Fitting a nanobody to the growth inhibitor PemK

A surface that mixes charged side chains with small hydrophobic ones poses an awkward problem: a binder has to cover the greasy spots without stripping water from charges it cannot pair. That was the problem on growth inhibitor PemK from Hyphomicrobiales. Nothing was measured at the bench; the structures and the outcomes were both computed.

Target sequence: MKRGDVVIVAAQGEHGKPRPALVVQNDLIDDVDTTLVCLITTSTEISAAFRLAVAPNASNGLVDHSHVMLDKTTMVLRRKCRAVVGRLSDAQMADVDLRLAFVLGLGG

Starting nanobody: QVQLVESGGGLVQPGGSLRLSCAASGFTFSDHAMNWVRQPPGKGLEWVSGIWYNGNIKTYADSVEGRFTIIRDNDKKMVYLQMTSLKTEDTAVYYCAREKGGDFSEFSPGDGVEGQGTQVTVSS

Predicted complex (target, then binder):
Amino acid sequence: MKRGDVVIVAAQGEHGKPRPALVVQNDLIDDVDTTLVCLITTSTEISAAFRLAVAPNASNGLVDHSHVMLDKTTMVLRRKCRAVVGRLSDAQMADVDLRLAFVLGLGG
Amino acid sequence: QVQLVESGGGLVQPGGSLRLSCAASGFTFSDHAMNWVRQPPGKGLEWVSGIWYNGNIKTYADSVEGRFTIIRDNDKKMVYLQMTSLKTEDTAVYYCAREKGGDFSEFSPGDGVEGQGTQVTVSS
């Protein structure tokens, strides 16, 4: 499991339904039992600079038009990541980087 | 008209097995992920298992993993829940539920429930 992977995670304990998420944790942080993910939704709410639209394809493993919620970065246990279904492209991850920096107030 | 009809419930002893069926009609079944949810006596709905539109990804609640298997047959428009090593805490009404799309998304456990459910009772 590496940064940029699209995974299925059980983020809300035993009773929560698993959902797609994007791994955003730095790969050099590999000796902890947690990782950081951004939840992915098919919701068509107001598009914002901190949500990245992703069309489904074979590479990312998504089935429906989706949005990566970069304002919903959360910590999950690595054991709760049930499957890696694909990954985003390098170009999409560069866009993720810019949007995360905006959301976190990095660079001013 | 979307219809989901659950069947195969019954009374079984602890350690027993049961196979639930869900017959779907009124929509393009092969475009939708499907879930099983259950309602224990006097409690709210809880998610049990899910399967992608093509069957490639199967997921289970921690409480049932290793004991339950979800299966779909897109030609027959059926989803099944094979239950083994049943426990008294598995007693519930079981419902199948339809996802909006082919994979999983945010939703409450009751979203996409259309049928009356099937009662499973695990008791000595």
């Amino acid at each position: 499991m590496k940064r940029g992977d699209v995974v299925i995670v059980a983020a809300q304990g035993e009773h929560g339904k698993p959902r797609p998420a994007l791994v955003v944790q730095n790969d050099l942080i590999d000796d902890v039992d947690t990782t950081l993910v951004c939840l992915i939704t098919t919701s068509t709410e107001i598009s914002a600079a901190f949500r990245l639209a992703v069309a489904p394809n074979a590479s990312n493993g998504l089935v429906d038009h989706s949005h990566v919620m970069l304002d919903k970065t959360t910590m999950v246990l690595r054991r709760k990541c049930r499957a890696v279904v694909g990954r985003l492209s390098d170009a999409q991850m560069a866009d993720v980087d810019l949007r995360l920096a905006f959301v976190l107030g990095l660079g001013g | 008209q979307v219809q989901l009809v659950e069947s195969g419930g019954g009374l079984v002893q602890p350690g027993g097995s049961l196979r639930l069926s869900c017959a779907a009609s009124g929509f393009t079944f092969s475009d939708h992920a499907m879930n099983w949810v259950r309602q224990p006596p006097g409690k709210g709905l809880e998610w049990v298992s899910g399967i992608w539109y093509n069957g490639n990804i199967k997921t289970y609640a921690d409480s049932v993993e290793g004991r339950f298997t979800i299966i779909r047959d897109n030609d027959k428009k059926m989803v099944y829940l094979q239950m083994t090593s049943l426990k008294t805490e598995d007693t519930a009404v079981y419902y199948c539920a339809r996802e909006k799309g082919g994979d999983f998304s945010e939703f409450s456990p009751g979203d996409g429930v259309e049928g009356q459910g099937t009662q499973v009772t695990v008791s000595s």

Numbering runs sequentially along each chain rather than by an antibody scheme. Each design was made from the best one so far, called the baseline, and compared with it. The first baseline was the starting nanobody, which could not be placed reliably on PemK.

1. Changing phenylalanine 104 to histidine, in the nanobody's third binding loop (CDR3), was predicted to weaken binding. The new ring was smaller and more polar, but neither version had a dependable pose, so no contact explained the loss.

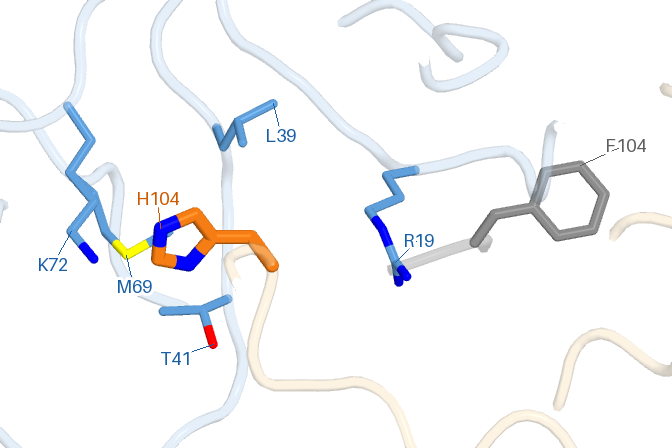
Phenylalanine 104 to histidine near target Arg19, Leu39 and Met69, with the old binder laid onto the new pose (old side chain gray, new one orange, target residues blue). The close-ups each come from a single predicted structure, whose polar contacts are dashed; the description keeps to bonds found in a majority of the models.

2. With glycine 102 to leucine and phenylalanine 104 to tryptophan, predicted affinity fell. Both edits added hydrophobic bulk to CDR3, and the binder's placement stayed uncertain.

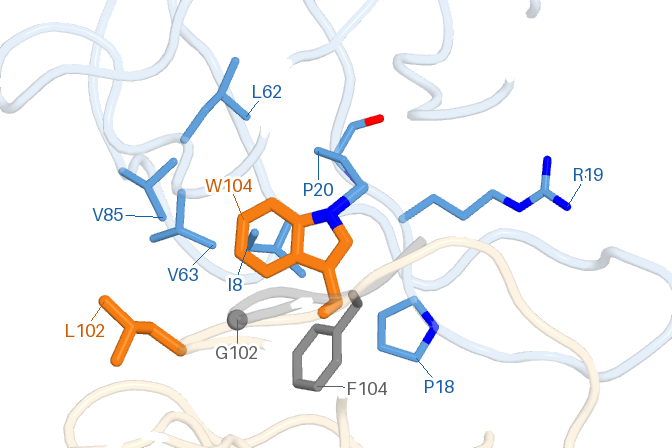
Glycine 102 to leucine and phenylalanine 104 to tryptophan, with target Ile8, Pro18, Val63 and Val85.

3. The pair glutamate 99 to tyrosine and aspartate 103 to leucine scored below the baseline. Two negative charges gave way to more hydrophobic groups, but without a trustworthy pose or separate tests, neither edit could be blamed.

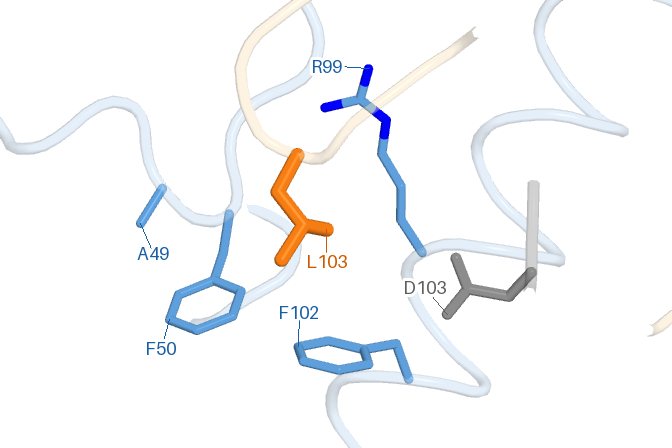
Aspartate 103 to leucine with target Ala49, Phe50, Arg99 and Phe102, the old binder overlaid on the new pose.

4. Serine 105 to tyrosine plus glutamate 106 to valine lowered predicted affinity. A small hydroxyl side chain became a large aromatic one and a carboxylate disappeared, with no reliable contacts to compare.

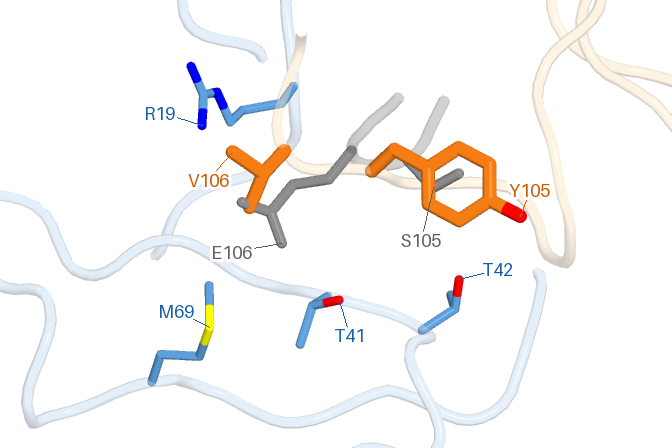
Serine 105 to tyrosine and glutamate 106 to valine, with target Arg19, Thr41, Thr42 and Met69.

5. Glycine 102 to lysine together with glutamate 106 to aspartate was predicted to weaken binding. Adding a positive charge and shortening an acid left the binder without a settled position.

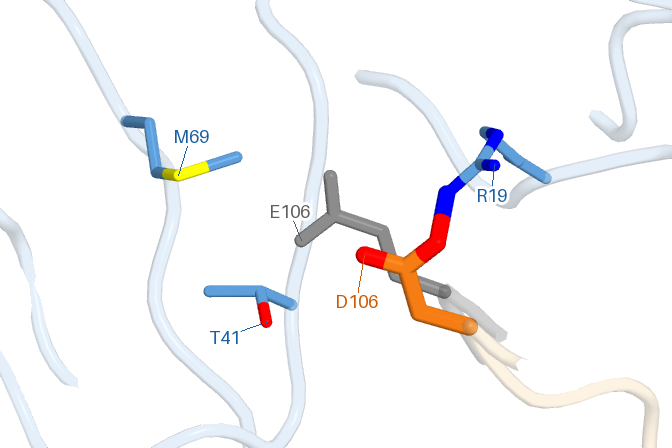
Glutamate 106 to aspartate, with target Arg19, Thr41 and Met69.

6. On its own, glycine 102 to isoleucine scored below the baseline. A branched side chain restricts the backbone far more than glycine does, though the model was too uncertain to show whether that mattered.

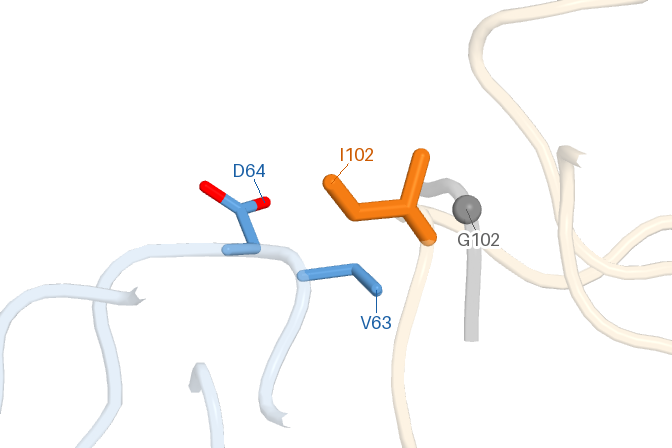
Glycine 102 to isoleucine, with target Val63 and Asp64.

7. After asparagine 35 to tryptophan, at the end of the first binding loop, predicted affinity fell. This position usually lies beneath CDR3, so crowding was a possible cause, but no credible pose supported that guess.

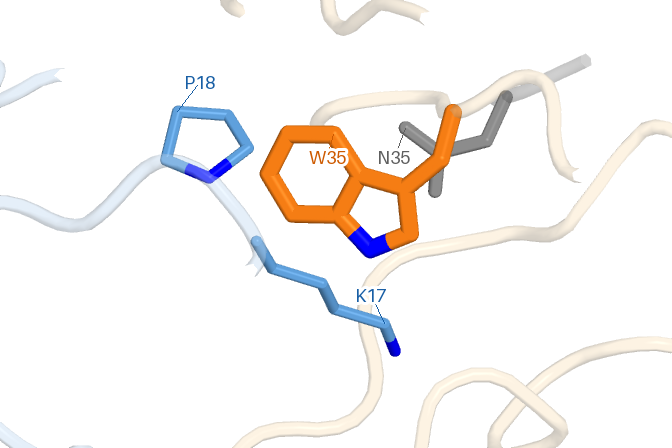
Asparagine 35 to tryptophan, with target Lys17 and Pro18.

8. Glutamate 99 to aspartate and glutamate 106 to aspartate left predicted affinity about level. Both acids kept their charge and lost a methylene group. The pose remained unresolved, and the edits were not kept.

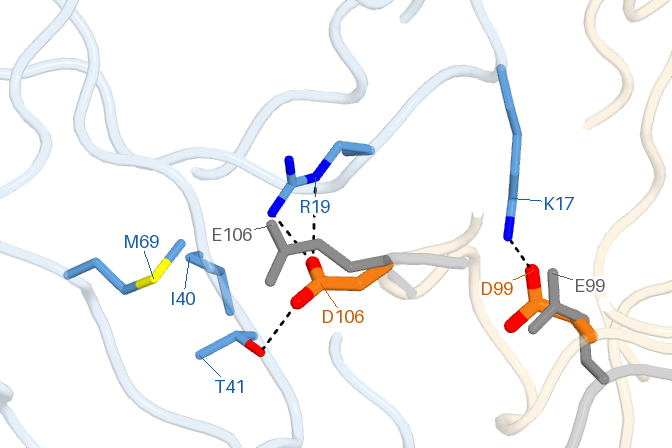
Glutamates 99 and 106 to aspartate, with target Lys17, Arg19 and Thr41.

9. Combining asparagine 35 to glutamate with serine 105 to tryptophan was predicted to weaken binding. Neither the new charge nor the large ring could be assigned a partner with any confidence.

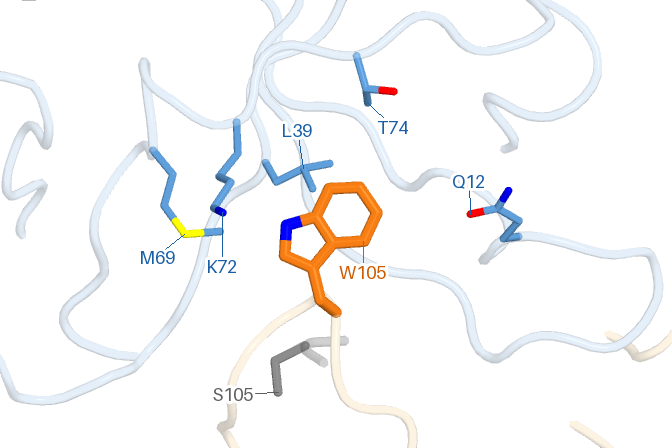
Serine 105 to tryptophan with target Gln12, Leu39, Met69 and Lys72, the old binder overlaid on the new pose.

10. Glycine 102 to arginine with phenylalanine 107 to glutamate scored about the same as the baseline. Contacts could be read this time: Arg102 lay against target Val63 and made a backbone hydrogen bond to target Asp64, while Glu107 made one to target Lys17. They brought no clear predicted gain, so the starting nanobody remained the baseline.

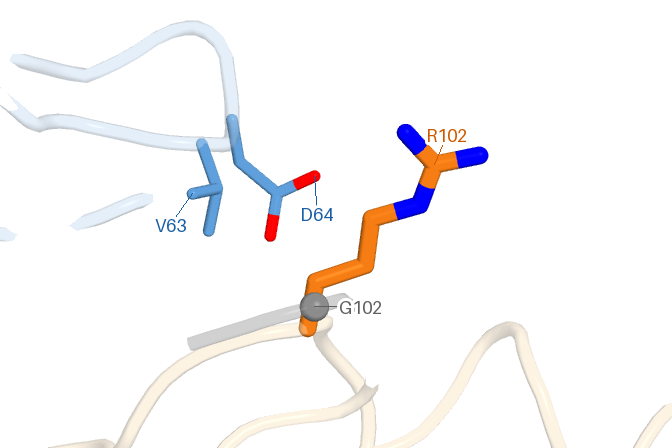
Glycine 102 to arginine, with target Val63 and Asp64.

11. The edits glycine 102 to isoleucine and phenylalanine 104 to tyrosine lowered predicted affinity. No dependable pose emerged. Ile102 had already lost ground alone, so the effect of the tyrosine hydroxyl was unclear.

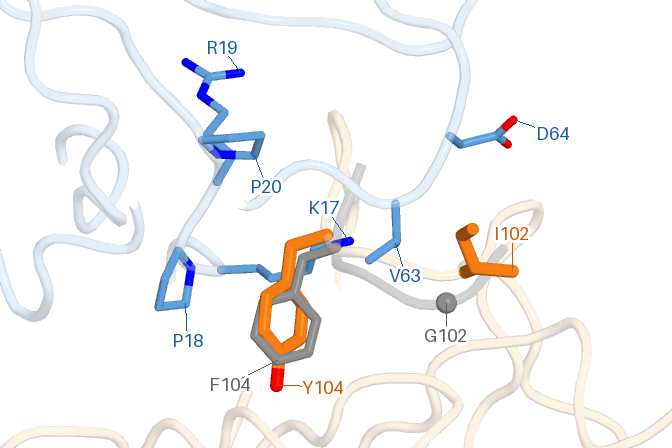
Glycine 102 to isoleucine and phenylalanine 104 to tyrosine, with target Lys17, Pro18, Val63 and Asp64.

12. Aspartate 103 to glycine was predicted to strengthen binding greatly. Unlike the baseline, this design had a defined pose, in which Gly102 and Gly103 both made backbone hydrogen bonds to target Asp64. The old aspartate may have repelled that acid, and glycine may also have let the loop turn more easily toward it. Design 10 had reached target Asp64 while carrying Asp103, which suggested a penalty rather than an absolute block. This design became the baseline.

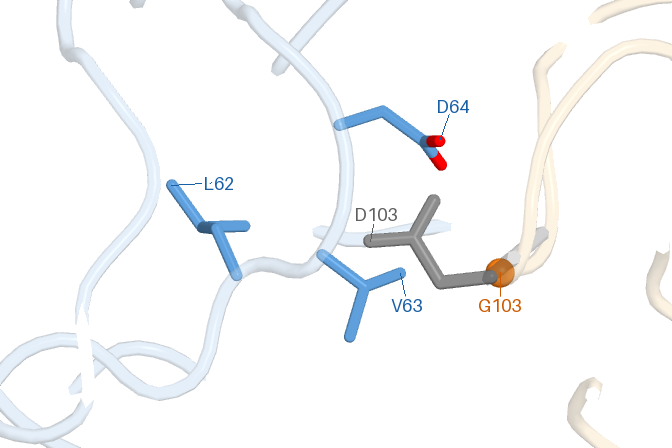
Aspartate 103 to glycine, with target Leu62, Val63 and Asp64.

13. With glycine 102 to lysine and glutamate 106 to aspartate, predicted affinity rose. Lys102 kept the backbone hydrogen bond to target Asp64 and added packing against target Val63, presumably through its hydrocarbon stem. Glu106 had rested on target Arg19 and hydrogen bonded to target Thr41. Asp106 did both, and also packed against that threonine and formed a salt bridge with that arginine, so the shorter acid seemed to place its charge better. Elsewhere, binder Tyr60 lost a backbone hydrogen bond to target Arg82. Neither edit could be credited alone, and both were carried forward. The same pair had scored below the baseline in design 5, so its benefit apparently depended on Gly103.

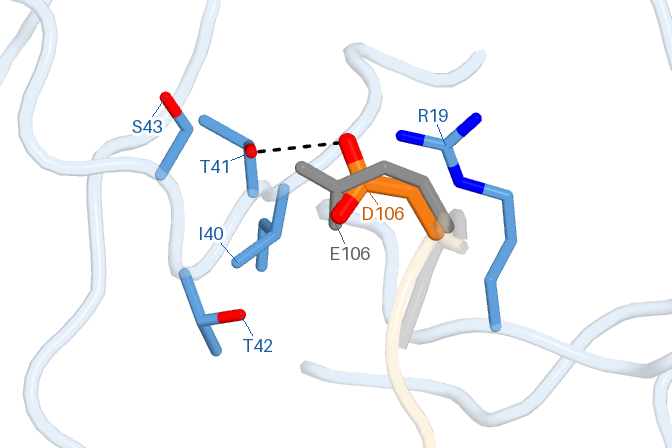
Glutamate 106 to aspartate, with target Arg19, Ile40, Thr41 and Ser43.

14. Lysine 58 to isoleucine, beside the second binding loop, and serine 108 to proline, in CDR3, together scored above the baseline. Position 58 had no consistent contact with the target before or after. Ser108 had none either, Pro108 only grazed target Lys17, and binder Trp52 lost its packing against target Ile8. The contacts therefore did not explain the gain, although proline might have stiffened the loop, or isoleucine steadied its strand. Both edits joined the baseline.

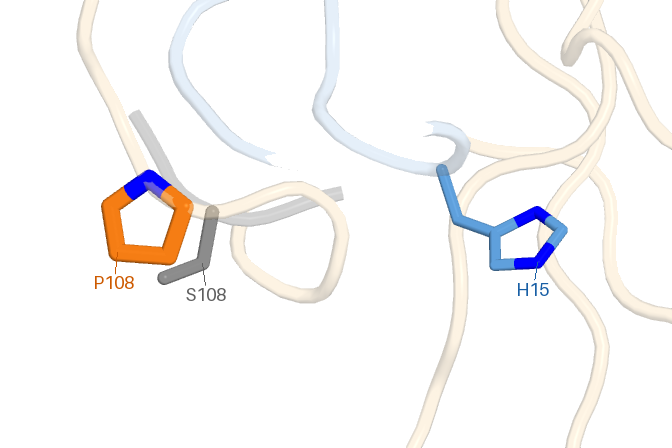
Serine 108 to proline, with target His15.

15. After glycine 103 to aspartate and aspartate 106 to glutamate, predicted affinity fell sharply. The pose became unreliable, and with it went Gly103's bond to target Asp64 and Asp106's contacts with target Arg19 and Thr41. Glu106 had been compatible with a defined pose in design 12, making Asp103 the likelier cause, though this design did not separate them. The baseline stood.

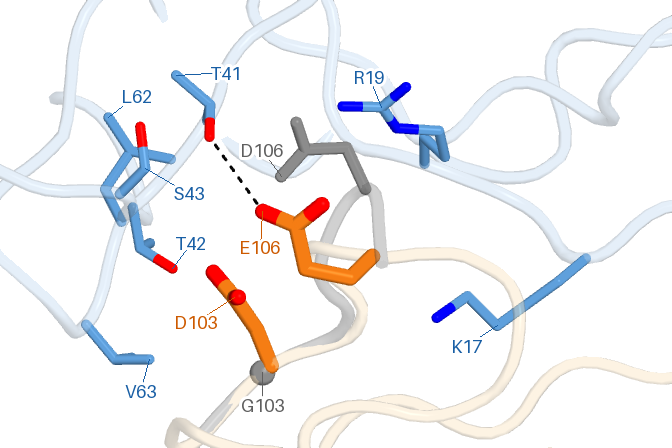
Glycine 103 to aspartate and aspartate 106 to glutamate, with target Lys17, Arg19, Thr41 and Val63.

16. Glutamate 99 to glutamine with proline 109 to glutamine scored far below the baseline. Glu99 had formed a salt bridge with target Lys17, which Pro109 only brushed, and the edited binder could no longer be placed reliably. A neutral amide cannot replace an ion pair, and removing proline may have loosened the loop. Either could have contributed, and neither edit was kept.

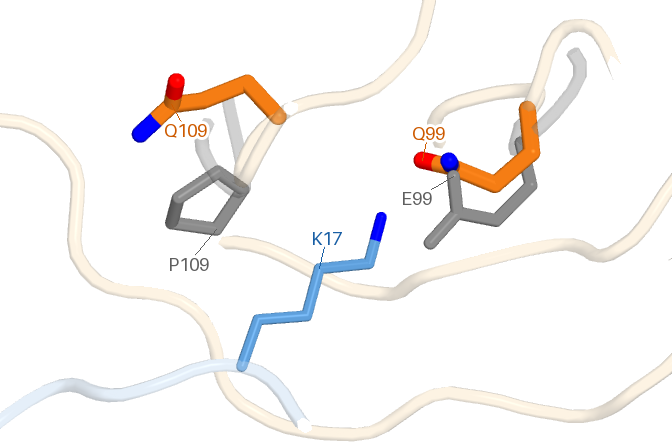
Glutamate 99 and proline 109 to glutamine, with target Lys17.

The best overall was design 14, which had a confidently modelled interface and scored far above the start. It carried lysine 58 to isoleucine, glycine 102 to lysine, aspartate 103 to glycine, glutamate 106 to aspartate and serine 108 to proline.

Final nanobody: QVQLVESGGGLVQPGGSLRLSCAASGFTFSDHAMNWVRQPPGKGLEWVSGIWYNGNIITYADSVEGRFTIIRDNDKKMVYLQMTSLKTEDTAVYYCAREKGKGFSDFPPGDGVEGQGTQVTVSS

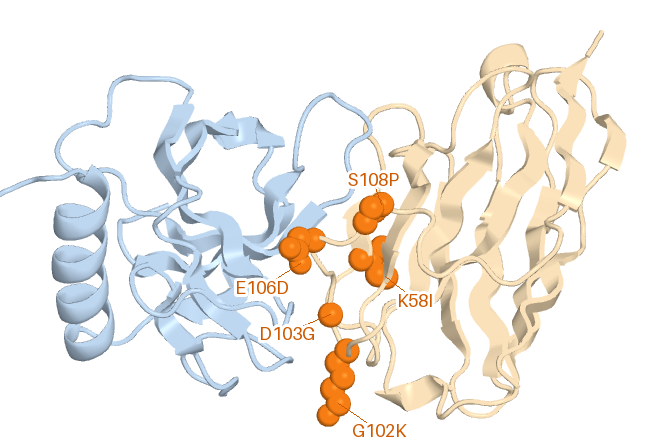
The whole final complex, with the target pale blue, the binder pale orange and the side chains that differ from the start as orange spheres.

Above all, the predictions favored a CDR3 able to make backbone hydrogen bonds to target Asp64, with glycine at binder position 103. Once that was present, they favored the pairing of a long side chain at 102, lying on target Val63, with a short acid at 106, meeting target Arg19 and Thr41. Target Lys17 was another hub, taking a salt bridge from binder Glu99 and hydrogen bonds from binder Ser105 and Phe107. Binder Ile58 and Pro108 helped as a pair, perhaps indirectly.

Aromatic and aliphatic binder residues covered the hydrophobic spots: Phe104 on target Ile8, Trp52 and Tyr53 on target Val63, Trp52 and Ile57 on target Val85, and Trp47 across target Gly16 to Pro18. Binder Asp62 paired with target Lys80 and Arg82, and binder Glu65 with the latter. Of these positions only 104 was edited, so the other roles rested on the modelled structure alone.

The predictions disfavored aspartate at binder position 103 and the joint loss of Glu99 and Pro109. Designs with bulkier hydrophobic residues at 35, 102, 104 or 105 also scored lower, but all were built on a baseline with no settled pose. That made them weaker warnings, since the same edits could lower predicted affinity in one background and raise it in another.